Interviewer: What chemical problem does this site pose?

Designer: The target, a nucleotide kinase, presents helices with greasy side chains among charged ones. A minibinder has to cover the former without stranding the latter away from water. All structures and outcomes here are computed, not measured.

Interviewer: The target sequence is: MENKYEYVNHPSHYTAGGVEAIDVIEAWDLNFNLGSVVKYISRAGKKPSGSLDKDHKQLEDLKKALWYMNREVERLAKLVDKSK

The starting binder is: SEEWEEFHRRIFEEFMERFENDEEEEEEEDGDETERKRRLRREFIEIVYPLDRDLMELALNAEDISKESREEFLDALRRFAKDLKKLIEKLENQ

The two are predicted to dock like this:
């Protein structure tokens, strides 16, 4: 039952609110493009007070995430080609 | 390794908690709008969760990645981008 000590020691900053994306970015050493993907996907999962505006904001954030995702695909594709 | 997995799991639970709160609000709404919100939340979670785990594993192994592994990572990123694009198109056609 050694794993239960890990659960007890987790800090409450995971529940502190709007810095959660930065915690993932730093912990995984993500570059700018992938960090931006995590940022906008995390933001798309949050909701303001209920209205149709939250659907438009979610869609806009998903489109931003896709834009950065395509940038990283292009960057890595160039690196793979150069290493051939 | 165990700290990274727990951090990843915590982020996933936070996404799930937020989408469950949407379902509680949806009990007050009718018809197609409620079903659309449920489907959107489910598809969004399915896209986000695999990406988070794949990114963590690749970040932990970046210094030793072979050329073949970089190609596999590139293919994973392409699949993620394709799935995200499909989700966006579904939302635009709602």
């Amino acid at each position: 039952m050694e794993n239960k000590y890990e659960y007890v020691n987790h800090p409450s900053h995971y529940t502190a609110g709007g810095v959660e994306a930065i915690d993932v970015i730093e912990a995984w050493d993500l570059n700018f493009n992938l960090g931006s993907v995590v940022k906008y996907i995390s933001r798309a999962g949050k909701k303001p007070s209920g209205s149709l505006d939250k659907d438009h904001k979610q869609l806009e954030d998903l489109k931003k995430a896709l834009w950065y995702m395509n940038r990283e695909v292009e960057r890595l594709a160039k690196l793979v080609d150069k290493s051939k | 390794s165990e700290e990274w997995e727990e951090f990843h799991r915590r982020i996933f639970e936070e996404f799930m908690e937020r989408f469950e709160n949407d379902e509680e609000e949806e009990e007050e709404e009718d018809g197609d709008e409620t079903e659309r919100k449920r489907r959107l939340r489910r598809e969004f979670i399915e896209i986000v969760y695999p990406l988070d785990r794949d990114l963590m594993e690749l970040a932990l192994n970046a210094e030793d990645i072979s050329k073949e592994s970089r190609e596999e990572f590139l293919d994973a990123l392409r699949r993620f981008a394709k799935d995200l694009k499909k989700l966006i198109e579904k939302l635009e056609n709602q």

We begin with binder Ala59 to Leu, in helix 2, where alanine grazes target Trp28. Does it outperform the starting design?

Designer: Yes, in the prediction, so it becomes the incumbent, the design we build on. The pose shifts and leucine meets target Trp28 and Leu30, probably filling space that alanine leaves open.

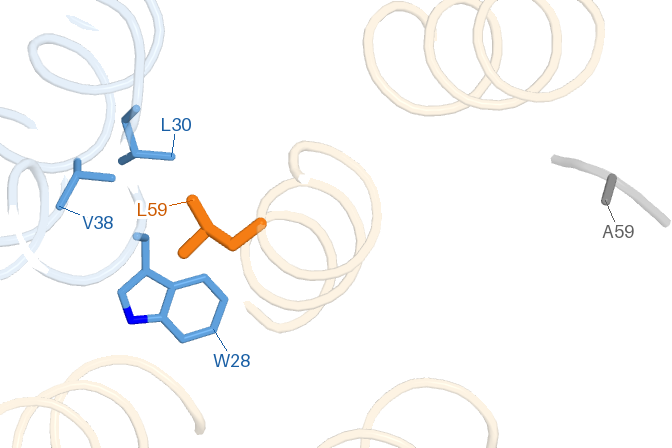
Binder Ala59 to Leu near target Trp28, Leu30 and Val38, with the old side chain gray and overlaid on the new pose, the new one orange and the target blue. Here and below, any dashes link polar atoms that lie close in one sampled model; the text follows the consensus of the predictions, so the two can differ.

Interviewer: Next come binder Leu58 to Ile and Leu77 to Val. The first has no stable contact; the second, in helix 3, touches target Met69. Bad news for binding?

Designer: Yes, predicted binding suffers badly, and both are dropped. No reliable pose emerges. Beta-branched residues suit helices less well than leucine, but either mutation could be responsible.

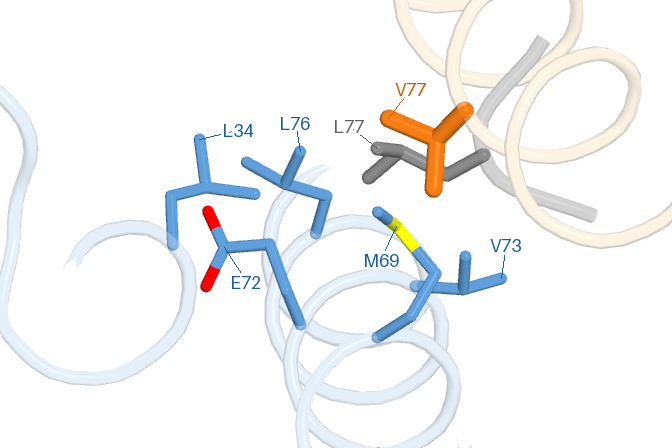
Binder Leu77 to Val near target Leu34, Met69 and Val73.

Interviewer: Binder Arg41 to Trp comes with Leu74 to Met. The arginine lacks a steady partner, while the leucine touches target Val73, Leu76 and Ala77. Might binding be poorer?

Designer: Yes, far poorer binding is expected, so the incumbent stays. The pose is uncertain. Flexible methionine might fit worse, or tryptophan might crowd its neighbours.

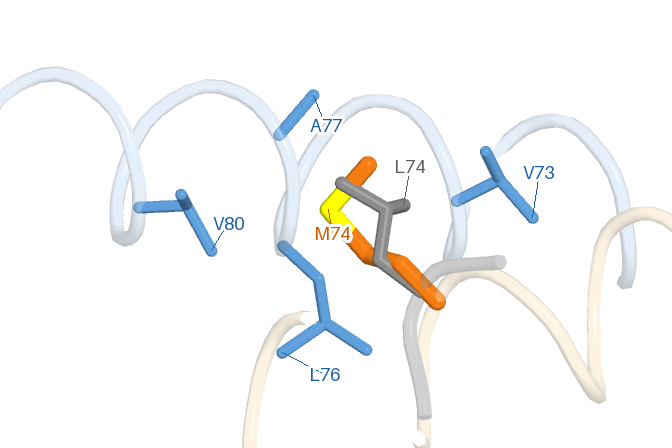
Binder Leu74 to Met near target Val73, Leu76, Ala77 and Val80.

Interviewer: Take binder Asp52 to Leu with Glu63 to Lys. Only the aspartate has a steady contact, target Ile41. Tighter or looser?

Designer: Tighter, as modelled, and both are kept. Leucine still meets target Ile41, plausibly sparing the cost of burying a charge, though the pair is not separated. The lysine finds no partner. The pose shifts, bringing binder His8, Phe12 and Phe15 in helix 1 to target Ala27, Trp28 and Val19, respectively.

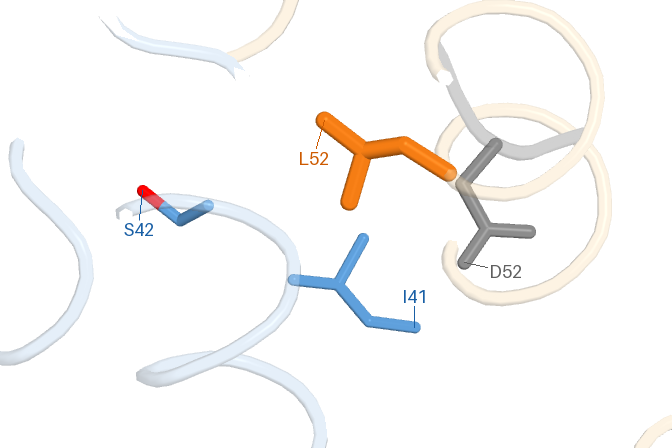
Binder Asp52 to Leu near target Ile41 and Ser42.

Interviewer: Binder Arg41 now brushes target Pro48. Does Arg41 to Leu outperform the incumbent?

Designer: No, it is predicted to underperform and is discarded. Leucine does rest against target Pro48, so the contacts leave the loss unexplained.

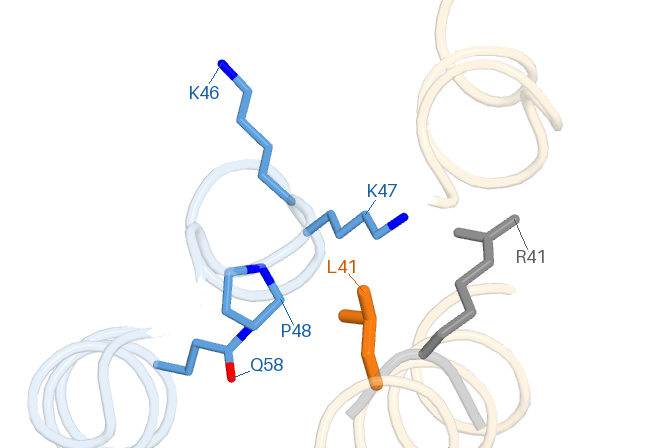
Binder Arg41 to Leu near target Lys46, Lys47 and Pro48.

Interviewer: Binder Leu60 lies against target Trp28. Is Leu60 to Phe bad news?

Designer: No, the prediction is neutral, and leucine stays. Phenylalanine meets the same tryptophan and binder Ile11 reaches target Val19, apparently an even trade overall.

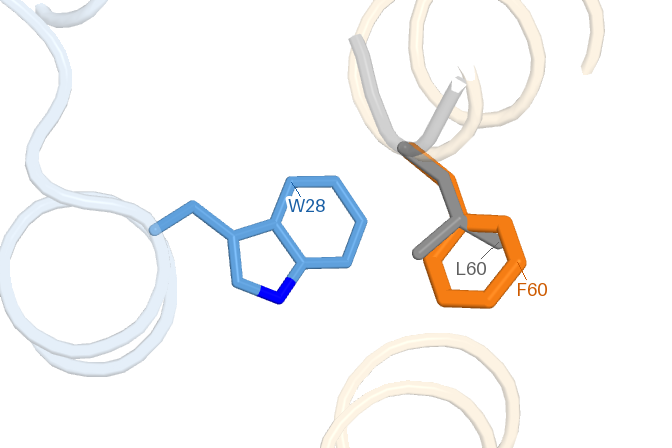
Binder Leu60 to Phe beside target Trp28.

Interviewer: Binder Glu25 to Leu and Glu29 to Phe alter loop residues with no lasting target contact. Might binding weaken?

Designer: No, it should be similar, and neither is kept. Both remain unpartnered. Binder Leu51, Leu52 and Phe73 gain contacts, without a computed benefit.

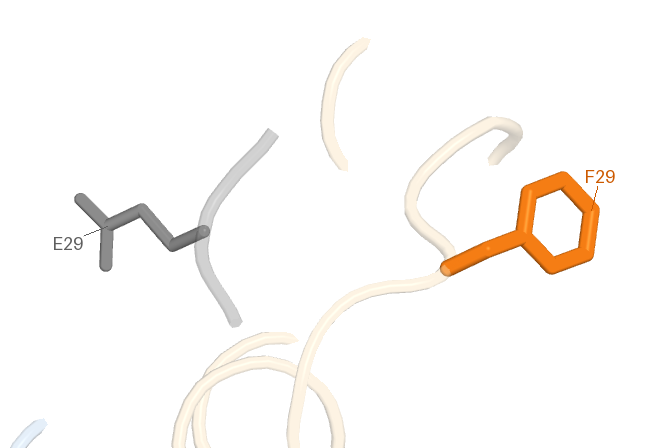
Binder Glu29 to Phe, overlaid on the new pose, with no target residue close enough to draw.

Interviewer: Now binder Met56 to Phe and Glu71 to Tyr. Methionine touches target Val24, Trp28 and Val38; glutamate touches target Val80 and forms a salt bridge with target Lys84. Tighter or looser?

Designer: Looser, by prediction, so both go. Phenylalanine loses the tryptophan, tyrosine loses the salt bridge, and contacts with target Leu34 and Leu62 disappear elsewhere. Any of these losses could matter.

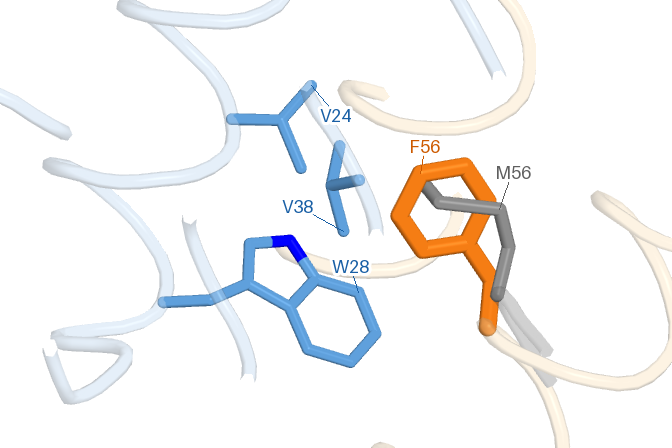
Binder Met56 to Phe near target Val24, Trp28 and Val38.

Interviewer: Back to the binder arginine skimming target Pro48. Does Arg41 to Asn beat the incumbent?

Designer: No, they are predicted to perform alike, and arginine stays. Asparagine settles against the proline, as leucine does, which suggests that polarity matters more here than that contact.

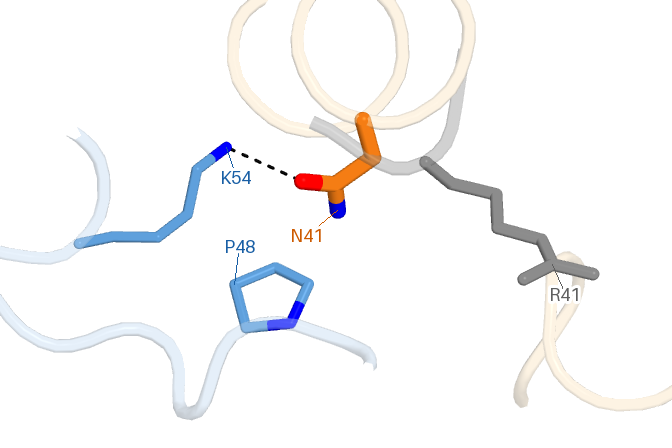
Binder Arg41 to Asn near target Pro48 and Lys54.

Interviewer: This round pairs binder Leu40 to Gln with Arg70 to Lys. Leucine has no regular partner, and arginine leans on target Val80. Does binding suffer?

Designer: No, the computed effect is neutral, and neither is retained. Glutamine grazes target Lys54, and lysine grazes target Leu76 and Val80. Binder Glu71 loses its salt bridge, so that bridge may be dispensable.

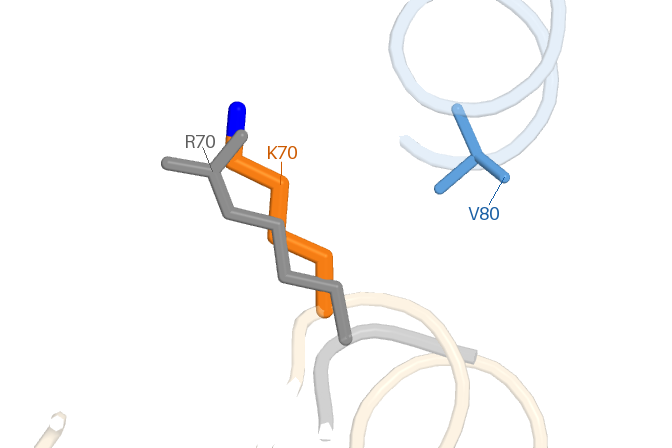
Binder Arg70 to Lys beside target Val80.

Interviewer: Binder Asp64, in helix 2, makes no consistent contact. Might Asp64 to Val bind more poorly?

Designer: No, it is expected to bind better, and it joins the incumbent. Valine reaches target Trp28, probably extending the nonpolar cover around that ring. Binder His8 now hydrogen-bonds to the tryptophan instead of the backbone of target Ala27, while resting against that alanine.

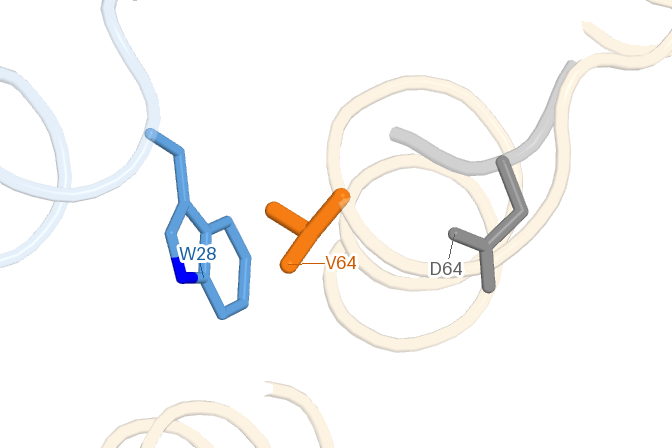
Binder Asp64 to Val, overlaid on the new pose, beside target Trp28.

Interviewer: Binder Leu60 to Phe comes up again, with leucine still against target Trp28. Tighter or looser?

Designer: Tighter in this prediction, and it is kept. Phenylalanine holds the same partner, while binder Ile88 gains target Leu59 and binder Met56 loses target Val38. Since the neutral attempt, only binder Val64 is new. Sitting a helical turn away, it may help the aromatic rings fit together.

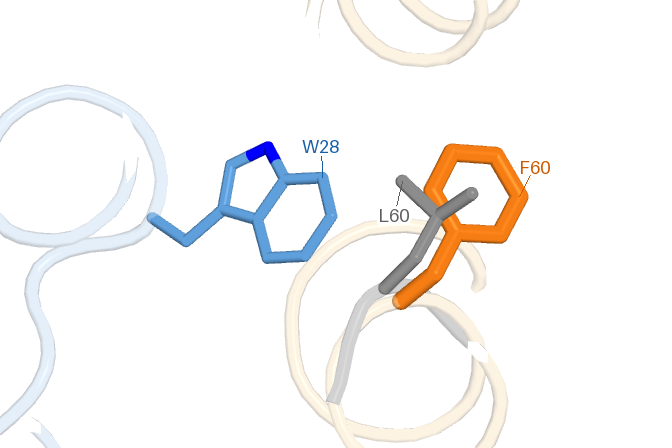
Binder Leu60 to Phe beside target Trp28.

Interviewer: Consider binder Ile11 to Ala with Asp22 to Leu. Isoleucine lightly touches target Val19, Val24, Ala27 and Trp28; the loop aspartate has no steady partner. Does the pair outperform the incumbent?

Designer: No, it underperforms in the model and is dropped. Alanine only brushes target Tyr14 and Val19, while leucine meets target Lys46. Isoleucine's light contacts may add up, though removing an acid near that lysine could also hurt.

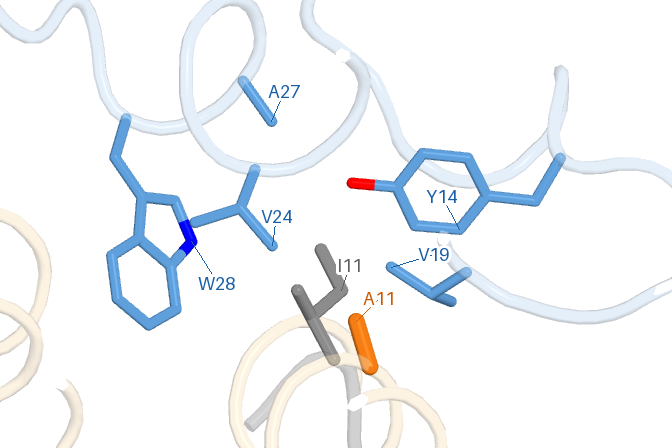
Binder Ile11 to Ala near target Tyr14, Val19, Val24, Ala27 and Trp28.

Interviewer: Binder Ile45, in helix 2, has no stable target contact. Is Ile45 to Phe bad news?

Designer: No, predicted binding holds level, and isoleucine stays. The ring finds no partner either.

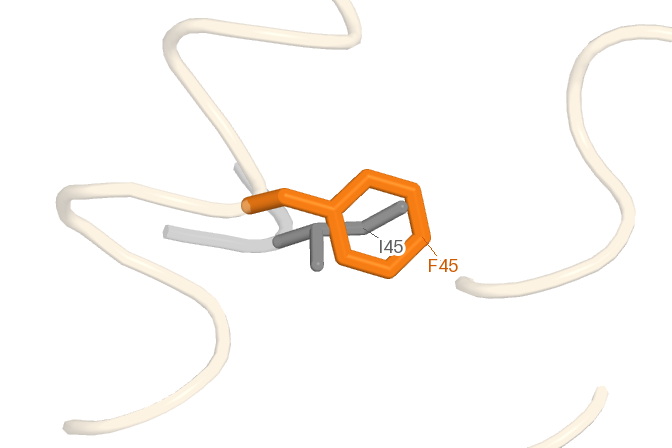
Binder Ile45 to Phe, with no target residue close enough to draw.

Interviewer: Might binder Glu29 to Phe alone, at that unpartnered loop position, weaken binding?

Designer: No, similar binding is expected, and it is not adopted. Phenylalanine again fails to engage the target.

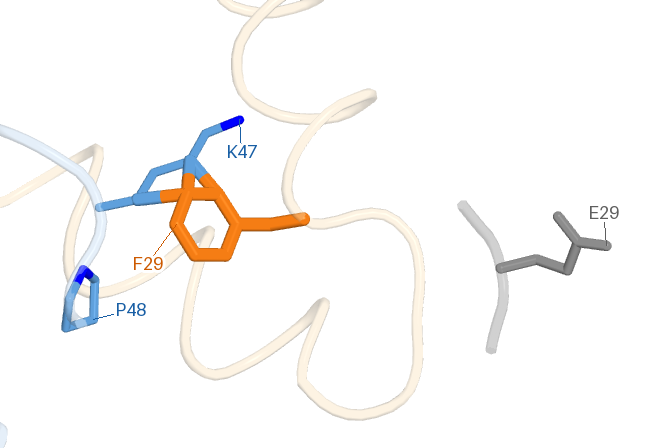
Binder Glu29 to Phe, overlaid on the new pose, with target Lys47 and Pro48.

Interviewer: Its neighbour also lacks a steady contact. Is binder Asp30 to Leu tighter or looser?

Designer: Neither; modelled affinity matches the incumbent, which stands. Leucine makes no lasting contact, so it presumably buries little target surface.

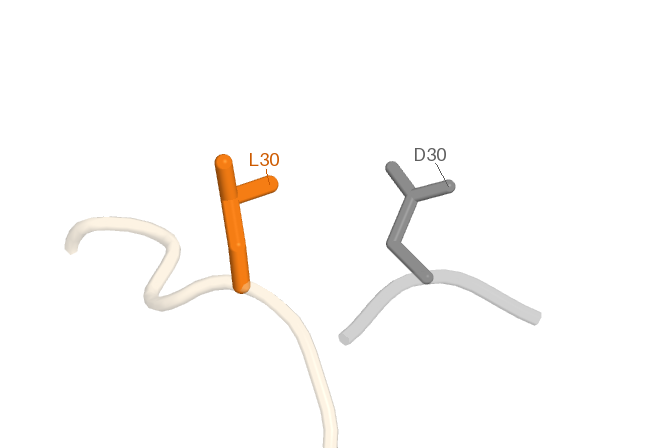
Binder Asp30 to Leu, overlaid on the new pose, with no target residue close enough to draw.

Interviewer: Binder Val48, in helix 2, just reaches target Ile41, Ala44 and Gln58. Does Val48 to Ile outperform the incumbent?

Designer: No, the predictions are alike, and valine stays. Isoleucine fits against target Ala44 and Leu62, but binder Ile88 loses target Leu59, perhaps offsetting the gain.

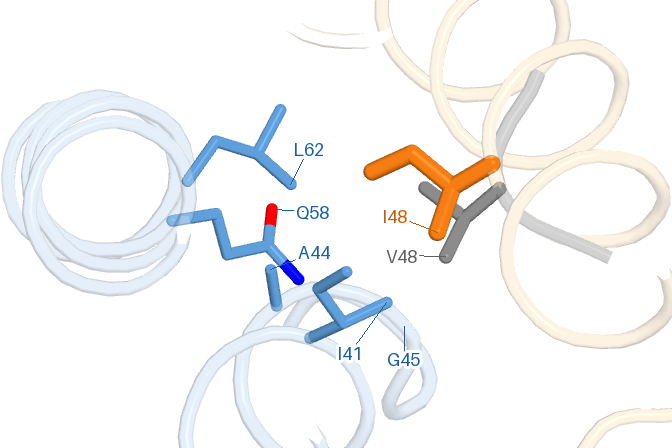
Binder Val48 to Ile near target Ile41, Ala44, Gln58 and Leu62.

Interviewer: Which design is best overall?

Designer: The one carrying Asp52 to Leu, Ala59 to Leu, Leu60 to Phe, Glu63 to Lys and Asp64 to Val. It is predicted to bind far better than the start, with a confidently modelled interface.

Its sequence is: SEEWEEFHRRIFEEFMERFENDEEEEEEEDGDETERKRRLRREFIEIVYPLLRDLMELLFNAKVISKESREEFLDALRRFAKDLKKLIEKLENQ

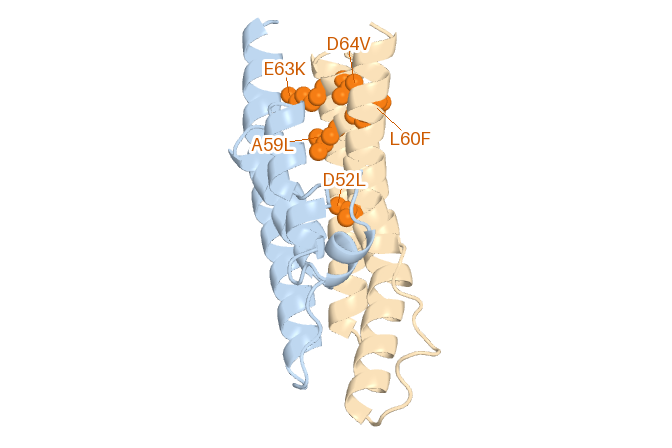
The final complex, with the target pale blue, the binder pale orange and the mutated side chains as orange spheres.

Interviewer: What does this target want from a binder?

Designer: The predictions favor nonpolar cover around target Trp28, supplied by binder Met56, Leu59, Phe60 and Val64, with the phenylalanine helping only once the valine is present. From helix 1, binder Phe12 adds a ring and His8 a hydrogen bond, while Phe15 covers target Val19 and Val24. Beside target Ile41, leucine seems preferable to an acid at binder position 52.

Helix 3 carries the other side, with hydrophobic binder Phe73, Leu74, Leu77, Phe80, Leu84 and Ile88 along the target helix spanning Leu59 to Val80. Binder Glu92 pairs with target Lys63.

The predictions also favor keeping binder position 41 polar. They suggest caution in replacing binder Ile11, Met56, Leu74 or Leu77, although that evidence comes from paired mutations. Adding greasy side chains where they cannot reach the target brings no predicted gain.